An arginine, set on a helix between a patch of hydrophobic side chains and a pair of polar ones, stands out in this site on a bacterial protein annotated with membrane fusogenic activity. The binder is a 63-residue minibinder that meets the site with two helices. All structures and binding effects described here are computed, not measured.

Target sequence: MASVAEFIELRESIEALAGQITLSVKNKAVQDSKDRLEEANRKLETLKSMVASDVQVIVADRLSRQLTGLSAKVETMAAKKPARKTAAKKKEPGATG

Starting binder: MESEEEIRKKIRKKLFKIAKILEKLYDYYEKKAEISDDEETKKILKMLDKMMDRIDIILEKLQ

Modelled complex:
């Protein structure tokens, strides 16, 4: 069972990631932005599982909207920078890209 | 005559209304920050977060 203090700590961590994603997008660091966004979304799922009050529902909903907005920015940035087959089919065994 | 439990419930309800107002203020200043990219606005957003945290803590202690 999570306390309010633990909820607040995780919220602060997610907001720090959101700021880092914003900076990564400005720096055109596509992979770093995607990695940080994935981490932030995982932490948001944990945060949602910790919700125990109506105030925490408000906070979790806000963070969800903020990360959805950042996801759109990351997708827009990635589309401007041609992603030449850098996503080598990870499902395939071997190092042939 | 209201019991202490009923009074506490009313206080919790009022604190939650304040939390809703803080969220509306957050939304307003967040949009303003997108336009002006201004450090004072970012500072206000952090203060609103802290106020929300305090309400959450108080509500937990009033349980």
């Amino acid at each position: 069972m999570a306390s309010v203090a633990e909820f607040i700590e995780l919220r602060e961590s997610i907001e720090a990631l959101a700021g880092q994603i914003t900076l990564s997008v400005k720096n055109k660091a596509v992979q770093d932005s995607k990695d940080r966004l994935e981490e932030a979304n995982r932490k948001l799922e944990t945060l949602k599982s910790m919700v125990a009050s109506d105030v925490q529902v408000i906070v979790a909903d806000r963070l969800s909207r903020q990360l959805t907005g950042l996801s759109a920015k990351v997708e827009t940035m990635a589309a401007k920078k041609p992603a030449r087959k850098t996503a080598a089919k990870k499902k395939e065994p071997g190092a042939t890209g | 005559m209201e019991s202490e439990e009923e009074i506490r419930k009313k206080i919790r309800k009022k604190l939650f209304k304040i939390a809703k107002i803080l969220e509306k203020l957050y939304d307003y200043y967040e949009k303003k920050a997108e336009i002006s990219d201004d450090e004072e606005t970012k500072k206000i957003l952090k203060m609103l977060d802290k106020m929300m945290d305090r309400i959450d803590i108080i509500l937990e202690k009033l349980q």

## Glu30Leu

Binder Glu30, on the first helix, hydrogen bonds to target Gln66. With leucine in its place, the mutant is predicted to bind far worse than the starting design. No reliable binding mode emerges. Leucine cannot hydrogen bond through its side chain, which may explain the loss.

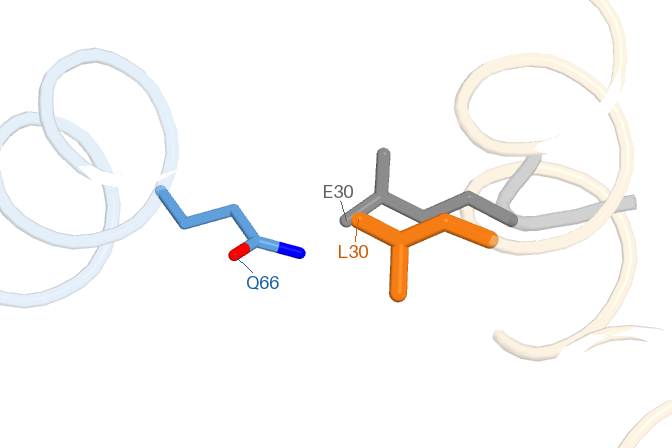
Glu30Leu, overlaid on the earlier pose near target Gln66, with the old side chain gray, the new one orange and target residues blue. The close-ups each come from a single predicted structure, whose polar contacts are dashed; some don't hold up in repeat predictions, and the text doesn't count them.

## Tyr26Arg and Asp53Ala

Binder Tyr26 lies against target Arg62 and hydrogen bonds to Gln66. Asp53, on the second helix, touches target Ile8 and forms a salt bridge with Arg11, close to the like-charged Glu12. Together the swaps are predicted to be very damaging, and the complex cannot be modelled with confidence. Adding a positive charge and removing a negative one probably suits this arginine-rich surface poorly, though neither swap is tested alone.

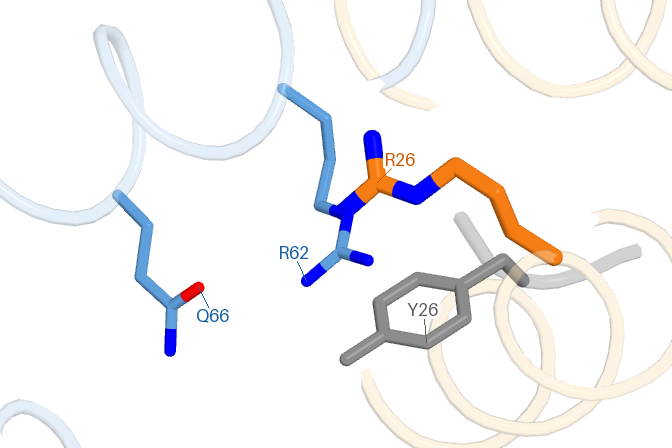
Tyr26Arg near target Arg62 and Gln66.

## Glu23Asp

Binder Glu23, on the first helix, touches target Ile58 and Arg62 and forms salt bridges with Arg62 and Arg65. Shortening it to aspartate makes predicted binding stronger, and this mutant becomes the best design so far. Asp23 keeps Ile58 and Arg65 but lets go of Arg62, while binder Tyr26 gains a hydrogen bond to target Glu15. The shorter acid may let its neighbors settle more favorably.

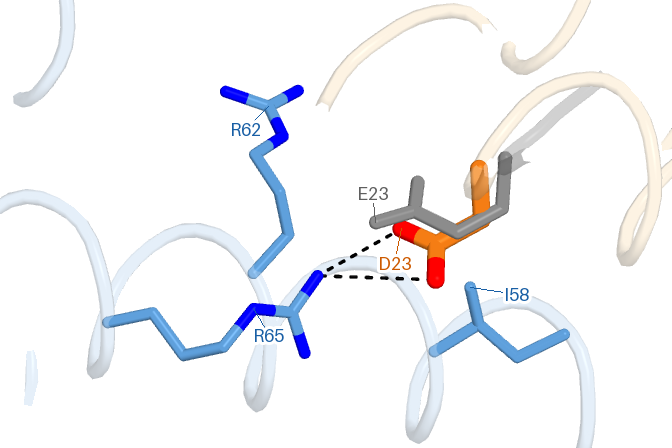
Glu23Asp with target Ile58, Arg62 and Arg65.

## Phe16Trp

Binder Phe16, on the first helix, rests on target Asp54, Val55 and Ile58. The tryptophan mutant is predicted to bind much worse than the best design so far. It touches the same three residues, while binder Tyr26 loses a hydrogen bond to target Arg62. The bulkier double ring may shift the helix, although the contacts alone do not explain so large a drop.

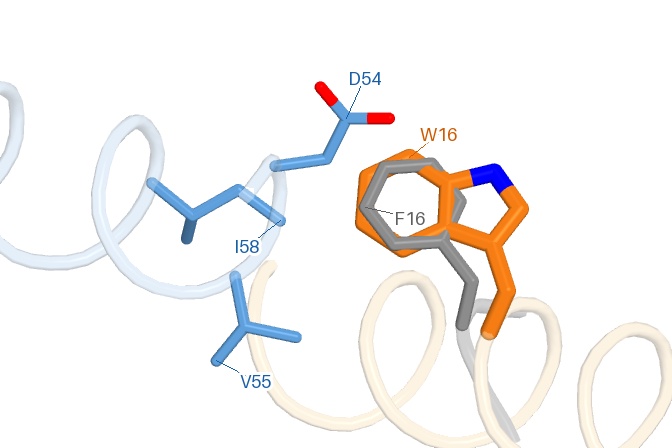
Phe16Trp against target Asp54, Val55 and Ile58.

## Asp56Ile

Binder Asp56, on the second helix, sits against target Val4, Val55 and Gln56 and hydrogen bonds to Ser53 and Gln56. Isoleucine here is predicted to be advantageous, and the swap is carried forward. The hydrogen bonds disappear, but Ile56 keeps the packing and adds target Phe7, while binder Ala19 and Ile55 come to touch target Val55. A nonpolar side chain probably fills this greasy patch without the cost of stripping water from a charge.

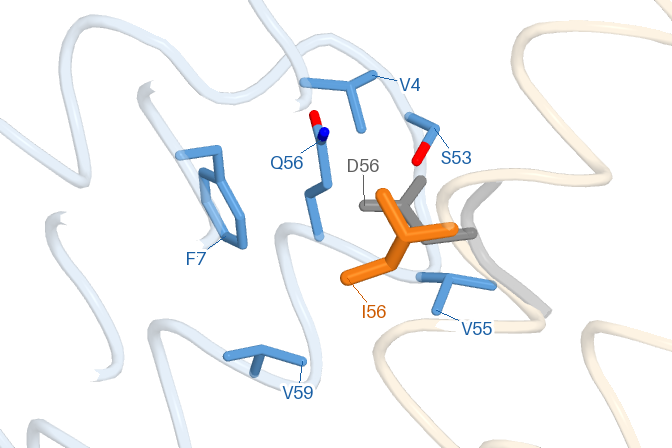
Asp56Ile among target Val4, Phe7, Ser53, Val55, Gln56 and Val59.

## Asp27Ser

Binder Asp27, on the first helix, forms a salt bridge with target Arg65. Predicted binding is about the same with serine, and the swap is not kept. Ser27 hardly reaches Arg65, so the bridge appears dispensable, perhaps because binder Asp23 also pairs with that arginine.

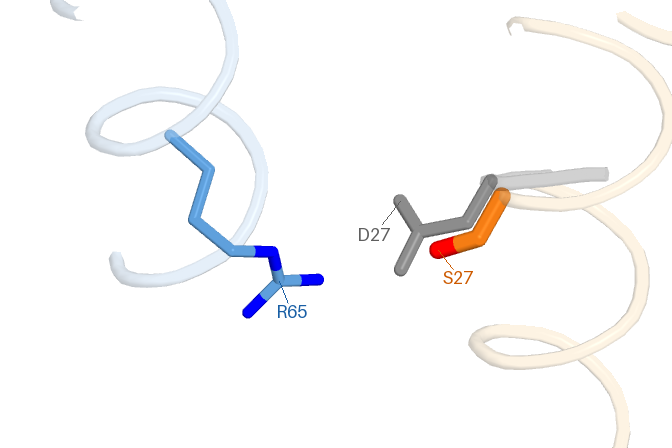
Asp27Ser beside target Arg65.

## Ala19Val and Asp53Glu

Binder Ala19, on the first helix, touches target Val55, and Asp53 contacts target Ile8 and Arg11 near Glu12. With both enlarged, predicted binding is far weaker. Val19 adds target Ile58 and Glu53 keeps the old partners, but binder Tyr26 loses a hydrogen bond to target Arg62, and binder Asp49 and Ile55 lose their packing against target Arg11 and Val55, respectively. Either larger side chain could be pushing the helices out of place.

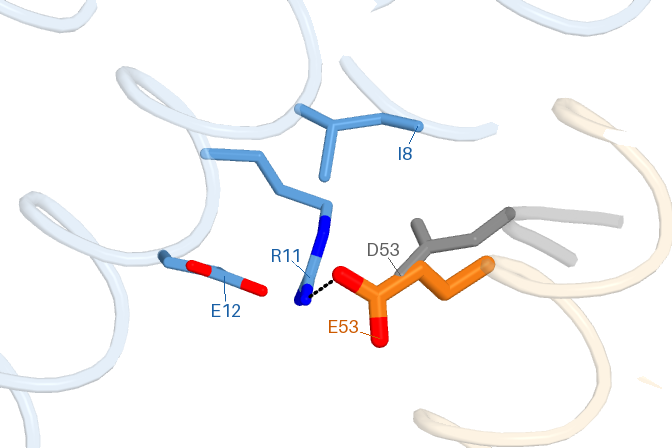
Asp53Glu near target Ile8, Arg11 and Glu12.

## Ala19Leu

Leucine replaces binder Ala19, whose methyl group meets target Val55. This mutant is predicted to bind far worse, and its placement on the target is uncertain. The gap beside Val55 is probably too narrow for leucine.

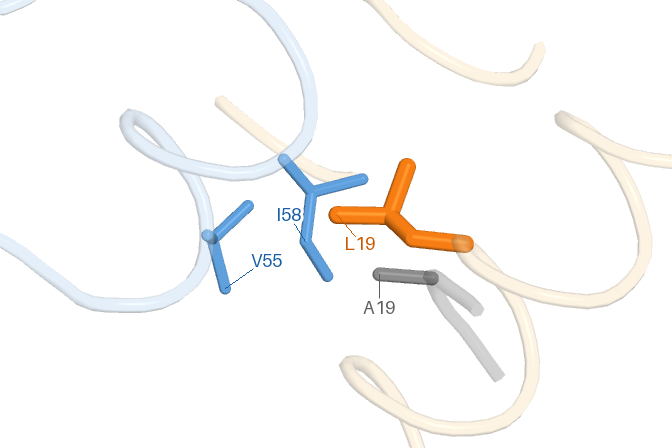
Ala19Leu near target Val55 and Ile58.

## Ala19Pro and Glu30Gln

Binder Ala19 contacts target Val55, while Glu30 both touches and hydrogen bonds to target Gln66. The double swap is predicted to be severely damaging. Pro19 still meets Val55, but Gln30 only grazes Gln66. Proline tends to disrupt a helix, and the Gln66 hydrogen bond is lost, so either change could be responsible.

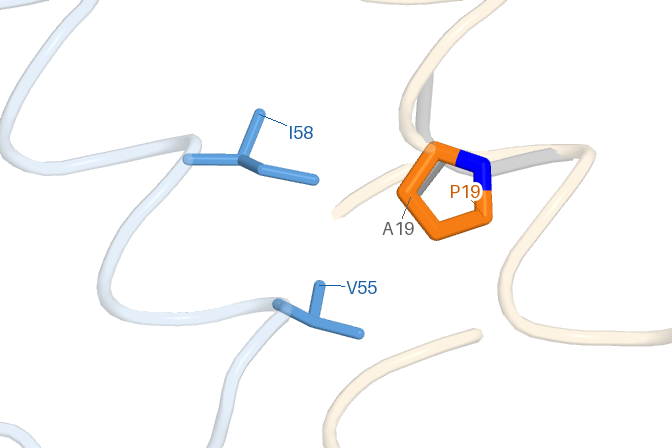
Ala19Pro beside target Val55 and Ile58.

## Phe16Tyr and Met52Thr

In the best design so far, binder Phe16 lies on target Asp54 and Ile58, and Met52, on the second helix, touches target Val55 and Val59. The double mutant is predicted to bind better, and both swaps are retained. Tyr16 keeps the same partners, whereas Thr52 makes little contact with either valine. The smaller residue might relieve crowding, or the added hydroxyl might suit the polar edge by Asp54, but the contacts show no obvious gain and neither swap can be credited alone.

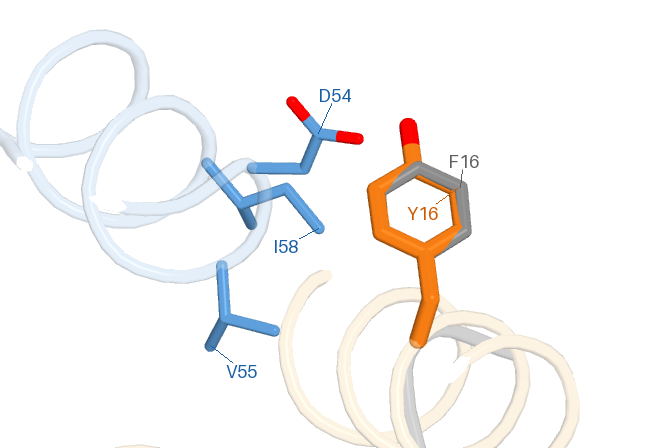
Phe16Tyr with target Asp54, Val55 and Ile58.

## Ala19Ser

Serine replaces binder Ala19 opposite target Val55. The swap is predicted to be tolerated, with no clear gain, so alanine stays. Ser19 preserves the contact, suggesting that small size matters more here than hydrophobicity.

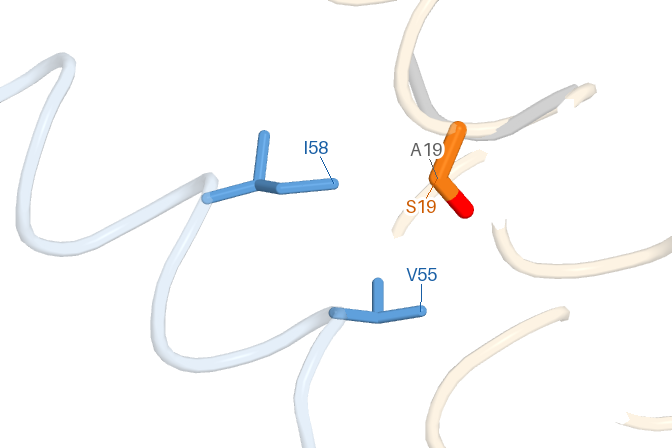
Ala19Ser near target Val55 and Ile58.

## Ile56Ala

Binder Ile56 nestles among target Val4, Phe7, Val55 and Gln56. Trimming it to alanine leaves predicted binding much weaker. Ala56 only brushes Val4 and Val55, so a methyl group is probably too small to fill the patch.

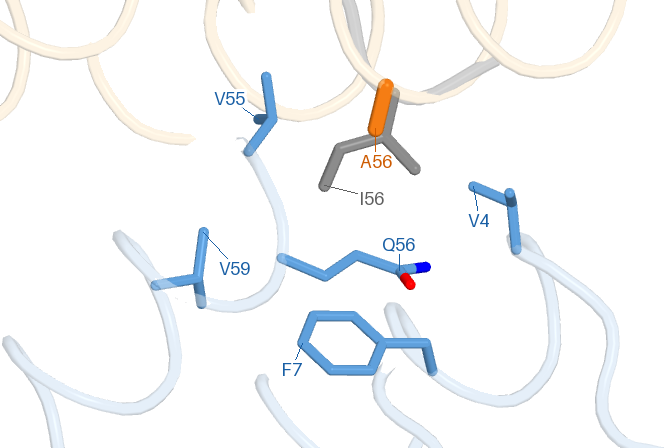
Ile56Ala among target Val4, Phe7, Val55, Gln56 and Val59.

## Ile56Met

Methionine takes the place of binder Ile56 against target Val4, Phe7, Val55 and Gln56. The mutant is predicted to bind about equally well, and isoleucine is retained. Met56 keeps Phe7 and Val55, trading the other two for target Ile8. The patch seems to accept more than one shape of sizeable nonpolar side chain.

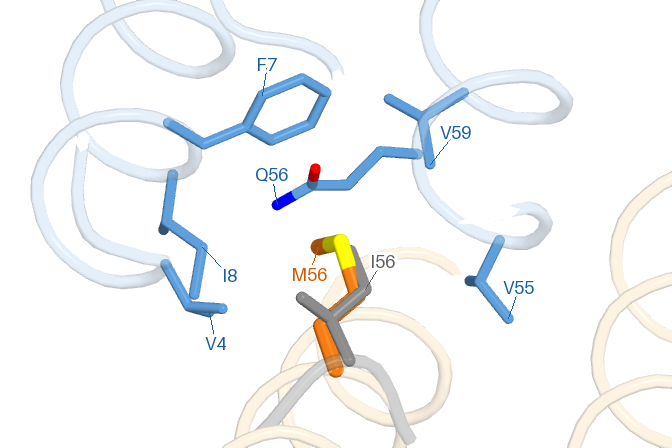
Ile56Met among target Val4, Phe7, Ile8, Val55, Gln56 and Val59.

## Ala19Met

Binder Ala19, touching target Val55, becomes methionine. Predicted binding is far weaker. Met19 reaches target Ile58 as well, but binder Ile55 and Ile56 both lose contact with target Val55. Bulk at this position apparently wedges the second helix away from the target.

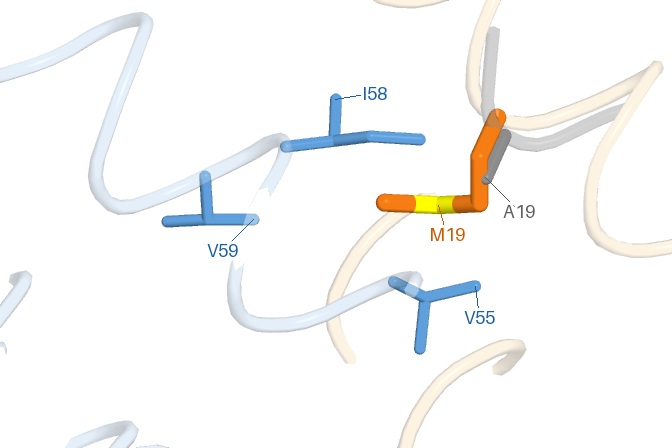
Ala19Met near target Val55, Ile58 and Val59.

## Tyr26Glu

Binder Tyr26 now hydrogen bonds to target Glu15 and lies against Arg62. The glutamate mutant is predicted to bind worse. Glu26 still touches Arg62 and forms a salt bridge with it, but replaces the Glu15 hydrogen bond with a like-charge encounter. Repulsion and the loss of the ring probably outweigh the new bridge.

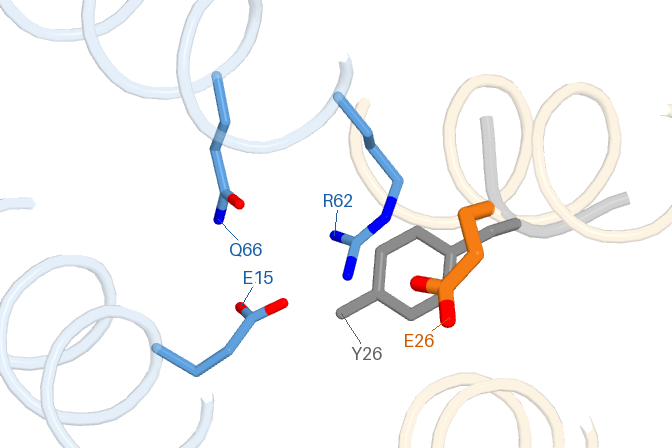
Tyr26Glu with target Glu15, Arg62 and Gln66.

## Asp49Val

Binder Asp49, on the second helix, touches target Arg11 and forms salt bridges with Arg11 and Arg62, close to the like-charged Glu15. Valine is predicted to be tolerated without improvement, and it is not adopted. Val49 still touches Arg11, and binder Tyr26 gains a hydrogen bond to target Gln66. That bond and the relief of repulsion may offset the lost bridges.

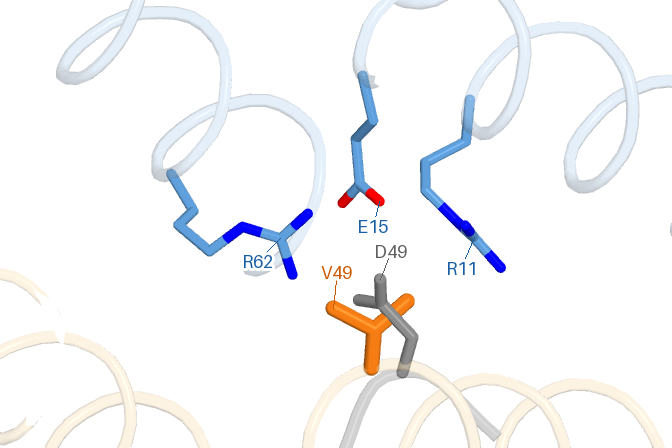
Asp49Val near target Arg11, Glu15 and Arg62.

## Glu60Tyr

Binder Glu60, late in the second helix, touches target Val4 and hydrogen bonds to the backbone of Met1. With tyrosine, predicted binding is essentially unchanged, so glutamate remains. Tyr60 rests on Met1 and Val4, apparently exchanging a hydrogen bond for packing of similar value.

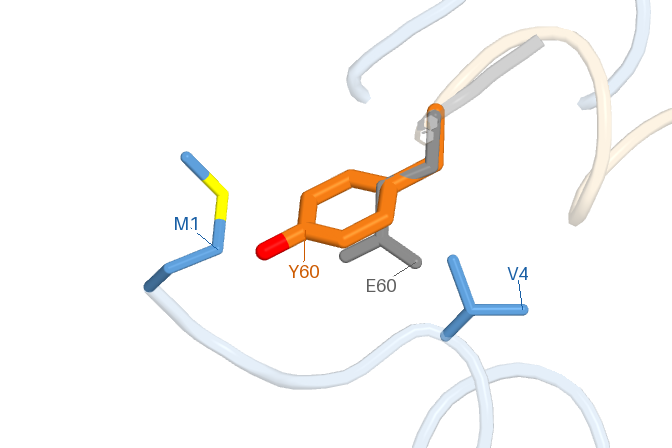
Glu60Tyr beside target Met1 and Val4.

## The resulting design

The best design overall carries Phe16Tyr, Glu23Asp, Met52Thr and Asp56Ile. It is predicted to bind far better than the starting design, with a confidently modelled interface.

Final binder: MESEEEIRKKIRKKLYKIAKILDKLYDYYEKKAEISDDEETKKILKMLDKMTDRIIIILEKLQ

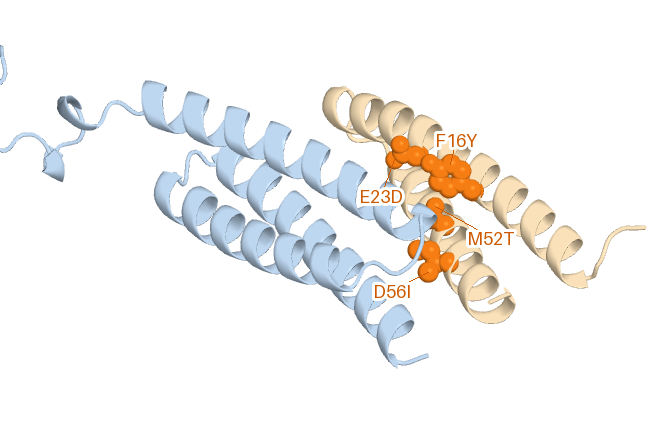
The final complex, with the target pale blue, the binder pale orange and the side chains that differ from the start as orange spheres.

## What the target favors

The predictions favor a close fit around target Val55. Binder position 56 needs a sizeable nonpolar side chain, isoleucine or methionine, reaching target Phe7; aspartate and alanine do less well. Position 19 should stay as small as alanine or serine. Position 16 suits a single aromatic ring against target Asp54 and Ile58, with tyrosine favored when paired with threonine at 52.

On the polar side, the predictions favor aspartate over glutamate at binder position 23, facing target Arg65, along with tyrosine at 26 between target Glu15 and Arg62, and glutamate at 30 for target Gln66. Binder Asp53, paired with target Arg11, is safest left alone, although it is changed only in combination. Binder positions 27, 49 and 60 each tolerate the one replacement tried, so not every salt bridge or hydrogen bond appears essential. The features to avoid in the binder are bulk at 19, tryptophan at 16, too little volume at 56, a negative charge at 26 and loss of the hydrogen bond at 30.